# Mutations at the interface of a minibinder and a fungal hydrolase domain

The binder covered a surface made mostly of loops on a phospholipase/carboxylesterase/thioesterase domain-containing protein from Trichosporonaceae. Every structure and binding outcome described here was predicted by computation rather than measured.

Target sequence: MAETPITLKPAQATPSAPKPAPTRAALKPWDFEYVPAKDGKDANLLIMFHGLGDTKAPFAGLARQMSLPSTAVLSLQAPNPVPLMDNPSWSWYNTFDPMFNPLPNPDPSPTLPALRTLLAQLVGLGWRLPQIHLFGWAQGGTMALELALSVGRESVDVQLESGESVSGKRLGSVVSVCAGLESFPTGENKAATPALWFTRTDPRSVVEQRTEAALRKGFAHLEIVRGDAARGQDMPRSTAEWTGIMRFWGQVLARGDEGWKGDGEVYEVVRS

Starting binder, 76 residues: MSFDLDVYVSDSGDPRAKRFRRVVDRLESLLEEAVENDDEELFREAMLSLLVEIIAFEQRYGGDFDIDVNIKASLN

Co-folded model of the target and the binder:
């Protein structure tokens, strides 16, 4: 007779079945580069938000190098073109006034409705919000954090073609590299999305303290990873600097359908 | 309208620094053209692009270079 594997612990089914690769039409009006999960298991979707004046391509390249298990990547292109550039360049929101002075408090909120619609479109393609993770650098880091806060304040509600309604206030996680919030959370109704802030700022500086305080008011769960302050604002450059981010992802990314295979007696995730 | 622009980047022989200098020089030439022709639209676009290019270079490569930028602009 056919045998069924015996699980040693209750299985928590992770919906890792393949999902349709998004088309430009499915995620209109967004431009992006999609990197499928190398193992074909769509347990996680990582949306990557590039910095000011950049494009989707470098983060798509990083996604291929990282090759996170059971994780597809959507490298988004920001919506606002920068004129007169030899290579196309984009921004998420305005950082300068019409007289070319830095805005004292840039406002990313005009971009949030389209990003919330993107999340709903991804749910329509079979993703669920806890499977969706955000990663952003600099301006893109702020954009990712503000999206996670927006979801925490007001649910993303989707009615599927099946008639099923899906609603959620929590993403899988958000990672911001060298960027904090532009909004001013009150500390009430904190977002449940787990957050990580990678920073190279001196922990005693006023900027660091204000940024940390705002993040702790906005997010119920915050982890801080510190890089080398002497390098200034920059992406993680070494294995050591990436280790904290990778450890965080090890805690928040869903594992595929592969279960525990050791000989211990703790119940583990298994296939069926 | 007027502008004053001083951009320094270390390691001027590095291909990334050379490309950055070329972009900055081109945008500076567009700014000069805008001033000469009293073209406010070109001035605004070139100045915005210059500011974004500088920020993008600092974000992308700031750990690899010493960068010093001094920009003044006026539309009168």
């Amino acid at each position: 007779m056919a045998e069924t594997p015996i699980t040693l612990k209750p299985a928590q089914a992770t919906p890792s079945a393949p999902k349709p690769a998004p088309t430009r039409a499915a995620l209109k009006p967004w431009d992006f580069e999609y990197v499928p999960a190398k193992d074909g298991k769509d347990a996680n979707l990582l949306i990557m938000f590039h910095g000011l004046g950049d494009t989707k391509a470098p983060f798509a390249g990083l996604a291929r190098q990282m090759s996170l298990p059971s994780t597809a990547v959507l490298s988004l292109q920001a919506p606002n073109p920068v004129p007169l550039m030899d290579n196309p360049s984009w921004s998420w929101y305005n950082t300068f006034d019409p007289m070319f002075n830095p805005l004292p408090n840039p406002d990313p909120s005009p971009t949030l409705p389209a990003l919330r619609t993107l999340l709903a479109q991804l749910v329509g393609l079979g993703w669920r919000l806890p499977q969706i993770h955000l990663f952003g650098w600099a301006q893109g880091g702020t954009m990712a954090l503000e999206l996670a806060l927006s979801v925490g304040r007001e649910s993303v509600d989707v009615q599927l073609e099946s008639g099923e309604s899906v609603s959620g206030k929590r993403l899988g996680s958000v990672v911001s590299v060298c960027a904090g919030l532009e909004s001013f959370p009150t500390g009430e109704n904190k977002a449940a999305t787990p957050a990580l802030w990678f920073t190279r700022t001196d922990p005693r500086s006023v900027v660091e303290q204000r940024t940390e305080a705002a993040l702790r008011k906005g997010f119920a769960h915050l982890e801080i990873v510190r890089g080398d302050a002497a390098r200034g604002q920059d992406m993680p450059r070494s294995t050591a600097e990436w280790t904290g981010i990778m450890r965080f992802w090890g805690q928040v990314l869903a594992r595929g359908d592969e279960g525990w295979k050791g000989d211990g007696e703790v119940y583990e995730v298994v296939r069926s | 309208m007027s502008f004053d622009l001083d951009v320094y980047v270390s390691d001027s022989g590095d291909p990334r620094a050379k490309r950055f200098r070329r972009v900055v020089d081109r945008l500076e030439s567009l700014l000069e053209e805008a001033v000469e022709n009293d073209d406010e639209e070109l001035f605004r676009e070139a100045m915005l692009s210059l500011l974004v290019e500088i920020i993008a270079f600092e974000q992308r490569y700031g750990g690899d270079f010493d960068i010093d930028v001094n920009i003044k602009a006026s539309l009168n």

The binder's second helix lay across the target's Leu52, the Val82–Met85 stretch, Phe96 and Phe100. The target's Asp54, Asp86 and Arg237 supplied charged partners. Each mutant was made from, and compared with, the best design up to that point, called the baseline.

## The central helix

L48Y, in helix 2, made predicted binding stronger and entered the baseline. Leu48 had only grazed the target's Pro83, Phe96 and Phe100. Tyrosine packed against the target's Val82, Pro83 and Phe96 and hydrogen-bonded to its Ser91, suggesting that the larger side chain filled space that leucine had left open.

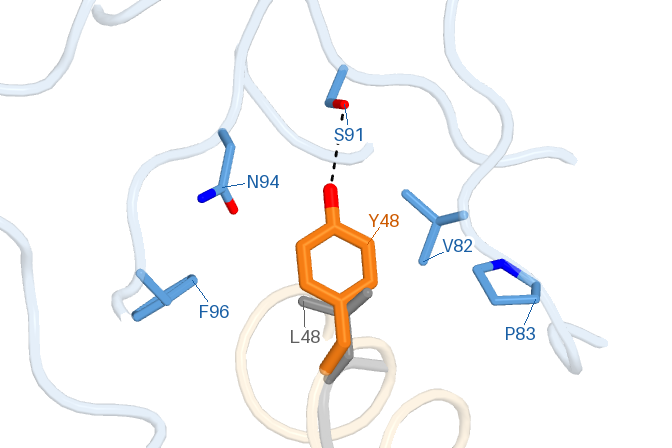
L48Y, with the old side chain in gray, the new one in orange, and target residues Val82, Pro83, Ser91, Asn94 and Phe96 in blue. Dashes in these pictures mark polar contacts in a single prediction; a bond that most other predictions lack is treated as absent in the text.

With E45L and I55Q, both in helix 2, predicted binding was stronger, and the pair was carried forward. Leu45 lay against the target's Pro83 and Leu84 as glutamate had, but without a charge. Gln55 kept isoleucine's packing with the target's Leu52 and Phe96 and added a hydrogen bond to its Thr95. Either mutation could have driven the gain. It came even though binder Tyr48 lost its Ser91 and Phe96 contacts, binder Arg60 lost a hydrogen bond to the target's Gly53 backbone, and binder Asp64 approached the target's like-charged Asp234.

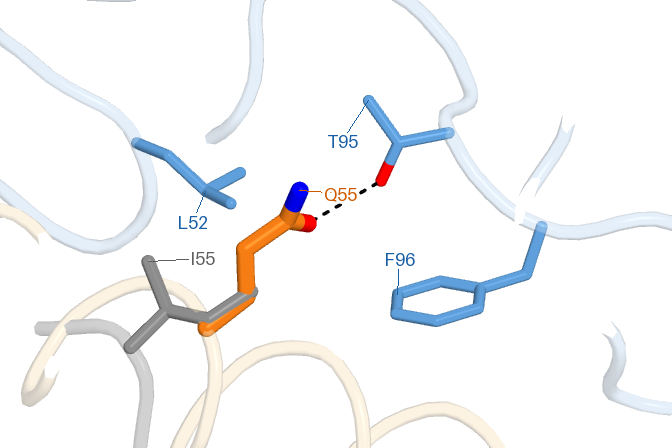
I55Q beside target residues Leu52, Thr95 and Phe96.

## Around the target's Phe96 and Phe100

L27V in helix 1 and L75E in the C-terminal loop gave far weaker predicted binding. Valine lost Leu27's marginal contact with the target's Leu84 and Met85. Leu75 had rested against the target's Phe100, which glutamate only brushed. A carboxylate probably suited that ring poorly, although its effect was not separated from that of L27V.

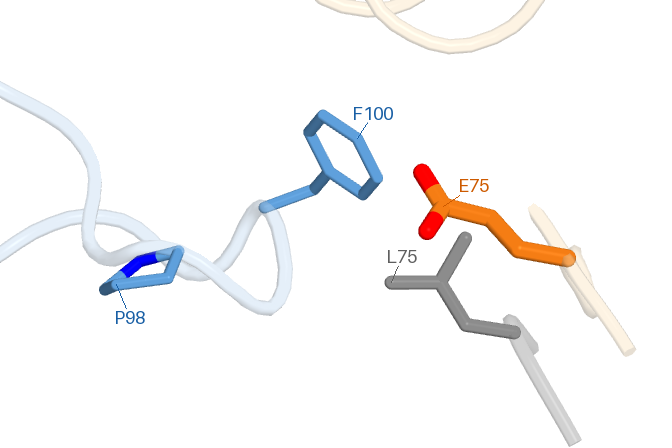
L75E near target residues Pro98 and Phe100.

Predicted binding was far weaker for R19M in helix 1 combined with L51P in helix 2. Arg19 had made only slight contact with the target's Asn87, whereas Leu51 had engaged its Phe96 and Phe100. The mutant could not be placed reliably on the target, so its contacts were unknown. Proline lacks a backbone amide hydrogen and may have disrupted the central helix.

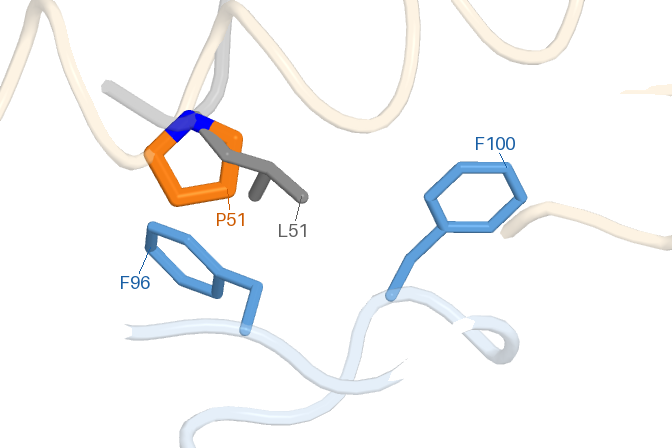
L51P laid onto the baseline's pose, with target residues Phe96 and Phe100.

L30F in helix 1 and A73E in strand 2 left predicted binding about the same and were not retained. Phe30 met the target's Leu84 as leucine had, and Glu73 packed against the target's Phe100, which alanine had scarcely reached. Leu84 also gained binder Leu27 as a partner while losing binder Leu45, so gains and losses may have cancelled.

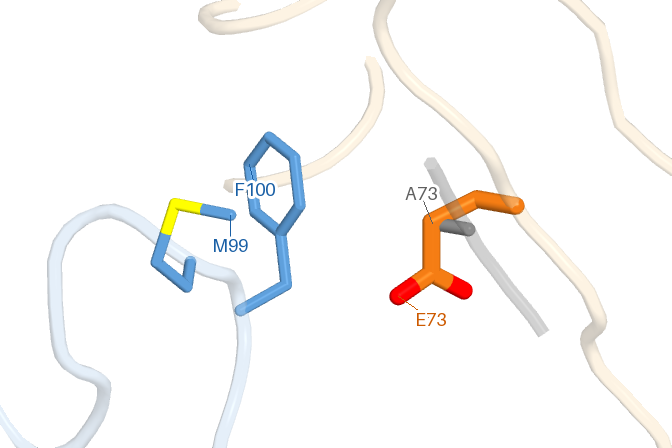
A73E beside target residues Met99 and Phe100.

V52I, in helix 2, produced essentially no change in predicted binding, and the baseline kept valine. Both side chains contacted the target's Leu52 and Val82, and isoleucine also reached its Phe96. Valine apparently filled this nonpolar site well enough already.

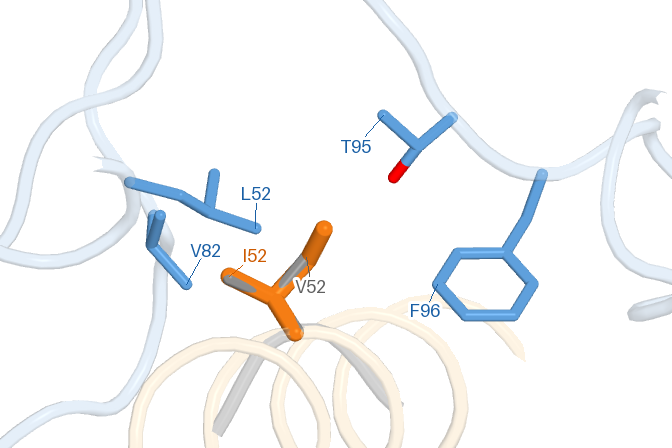
V52I among target residues Leu52, Val82, Thr95 and Phe96.

The helix 2 pair L51A and R60Q made predicted binding weaker. Ala51 still met the target's Phe96 but no longer its Phe100, which also lost packing from binder Leu75. Gln60 gave up arginine's salt bridge to the target's Asp54 and merely skimmed its Trp137, Gln233 and Asp234. Both the reduced cover of Phe100 and the missing charge pair were plausible causes.

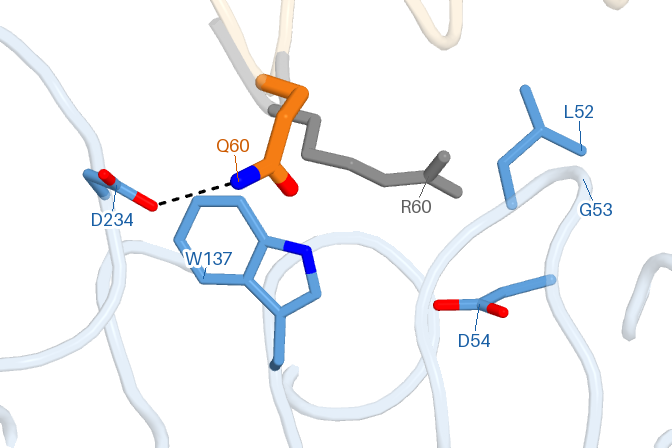
R60Q with target residues Leu52, Gly53, Asp54, Trp137 and Asp234.

## The first helix and the start of the second

For L27W in helix 1 with M47R in helix 2, predicted binding was far weaker. Leu27 had sat at the fringe of the target's Leu84 and Met85, and Met47 had lain against its Phe100. No dependable model of the mutant complex emerged. Tryptophan's bulk or arginine's charge might have been hard to accommodate, but there were no reliable contacts to support either idea.

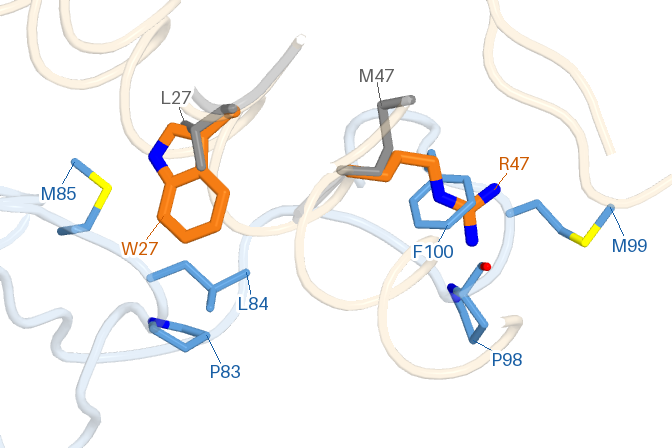
M47R and L27W laid onto the baseline's pose, with target residues Pro83–Met85 and Pro98–Phe100.

R26I in helix 1 together with F43I in helix 2 resulted in much weaker predicted binding. Arg26 had packed against the target's Asp86 and formed a salt bridge with it, while Phe43 had contacted the target's Phe100. The mutant's position on the target was uncertain. Isoleucine offers neither a charge nor an aromatic ring, so either loss could have mattered.

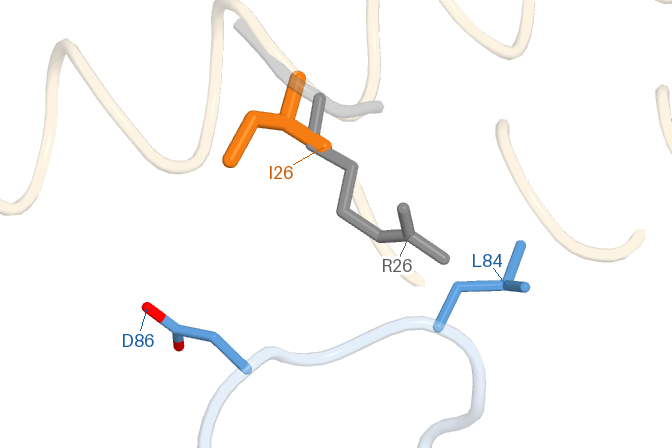
R26I near target residues Leu84 and Asp86.

Predicted binding became far weaker with R19H in helix 1 and R44L in helix 2. His19, like arginine, made only glancing contact near the target's Asn87, and Leu44 preserved packing with its Phe100. Elsewhere, binder Leu45 lost the target's Leu84, and binder Gln55 lost the target's Phe96. These shifts suggested a change in seating but did not clearly explain so large a decline.

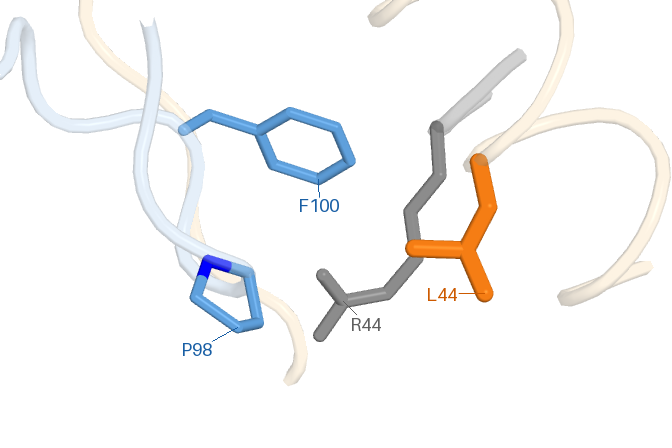
R44L beside target residues Pro98 and Phe100.

## The central helix and its flanks

Q55R and D64G, both in helix 2, led to weaker predicted binding. Arg55 still lay against the target's Leu52 and Phe96 but lacked glutamine's hydrogen bond to its Thr95. Asp64 had formed salt bridges with the target's Arg231 and Arg237, whereas glycine made no persistent contact. These polar losses probably outweighed any relief of repulsion from the target's Asp234.

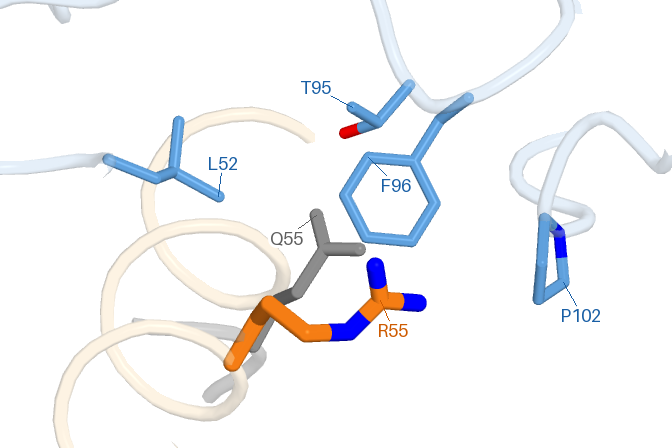
Q55R with target residues Leu52, Thr95, Phe96 and Pro102.

On its own, L51Y in helix 2 made predicted binding far weaker. Tyrosine contacted the target's Phe96 and Phe100 just as leucine had. Binder Gln55, however, lost its packing with Phe96, while binder Leu27 gained packing with the target's Leu84. The larger, more polar ring may have disturbed the fit, though the contacts explained little of the effect's size. A preference for leucine here was also consistent with the proline and alanine double mutants.

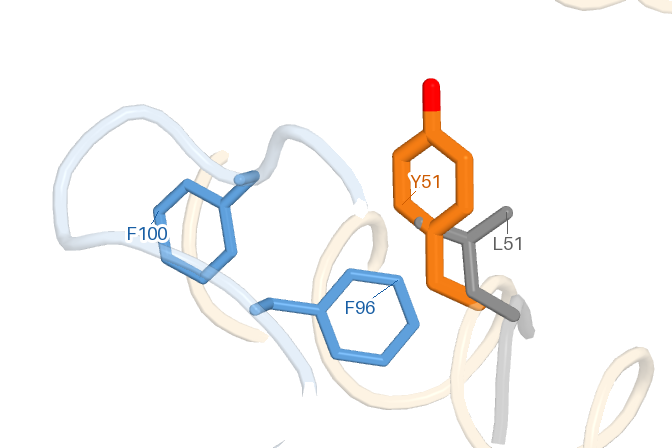
L51Y beside target residues Phe96 and Phe100.

The mutant carrying R26K in helix 1 and L75W in the C-terminal loop showed weaker predicted binding. Lys26 kept the salt bridge to the target's Asp86 but lost arginine's packing against it. Trp75 retained leucine's contact with the target's Phe100 and extended to its Met99. Lysine may have been an incomplete substitute for arginine, or tryptophan may have fitted poorly despite its wider reach.

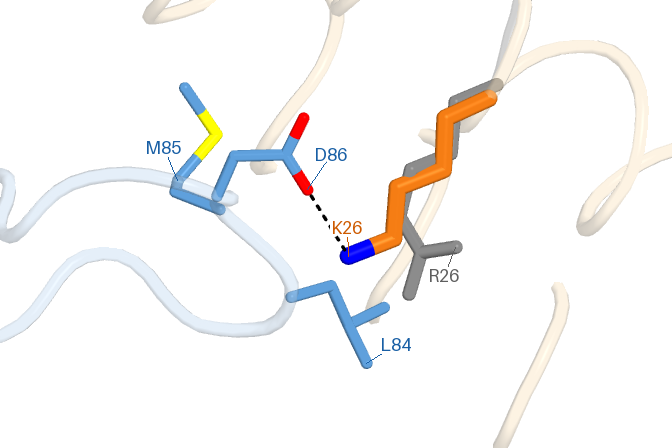
R26K near target residues Leu84, Met85 and Asp86.

L45K and A56S, both in helix 2, gave stronger predicted binding and joined the baseline. Lys45 kept leucine's packing with the target's Pro83 and Leu84, presumably through its methylene chain. Ala56 had rested against the target's Leu52, whereas serine hydrogen-bonded to that residue's backbone. The new bond was a plausible contributor, but neither mutation was tested alone.

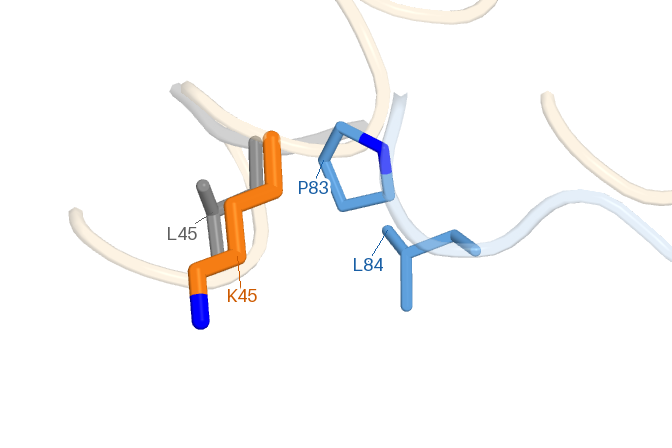
L45K beside target residues Pro83 and Leu84.

## The interface as a whole

The best design carried E45K (by way of leucine), L48Y, I55Q and A56S. Its predicted binding was far stronger than that of the starting binder, and its interface was modelled with confidence.

Best design: MSFDLDVYVSDSGDPRAKRFRRVVDRLESLLEEAVENDDEELFRKAMYSLLVEIQSFEQRYGGDFDIDVNIKASLN

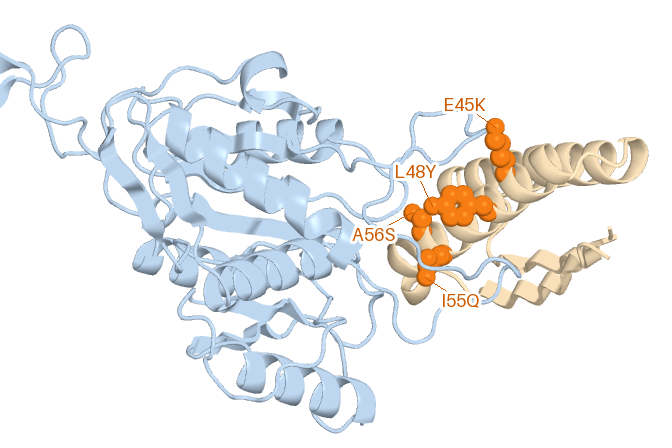
The whole final complex, with the target in pale blue, the binder in pale orange, and side chains that differ from the start as orange spheres.

The predictions favored a helix that combined nonpolar packing with well-placed hydrogen bonds. Single mutations gave the clearest support to binder Tyr48, against the target's Val82 and Pro83, and binder Leu51, against its Phe96 and Phe100. Valine and isoleucine served about equally at binder position 52.

Evidence from paired mutations was less direct. It favored binder Gln55 and Ser56 as neutral hydrogen-bonding partners for the target's Thr95 and Leu52 backbone, with binder Lys45 lying along the target's Pro83 and Leu84. It also supported keeping binder Phe43, Arg44, Met47 and Leu75 around the target's Phe100, and keeping binder Arg26, Arg60 and Asp64 paired with the target's Asp86, Asp54 and Arg237, respectively. The predictions disfavored mutants that replaced Leu51, altered those residues around Phe100, or removed those salt bridges.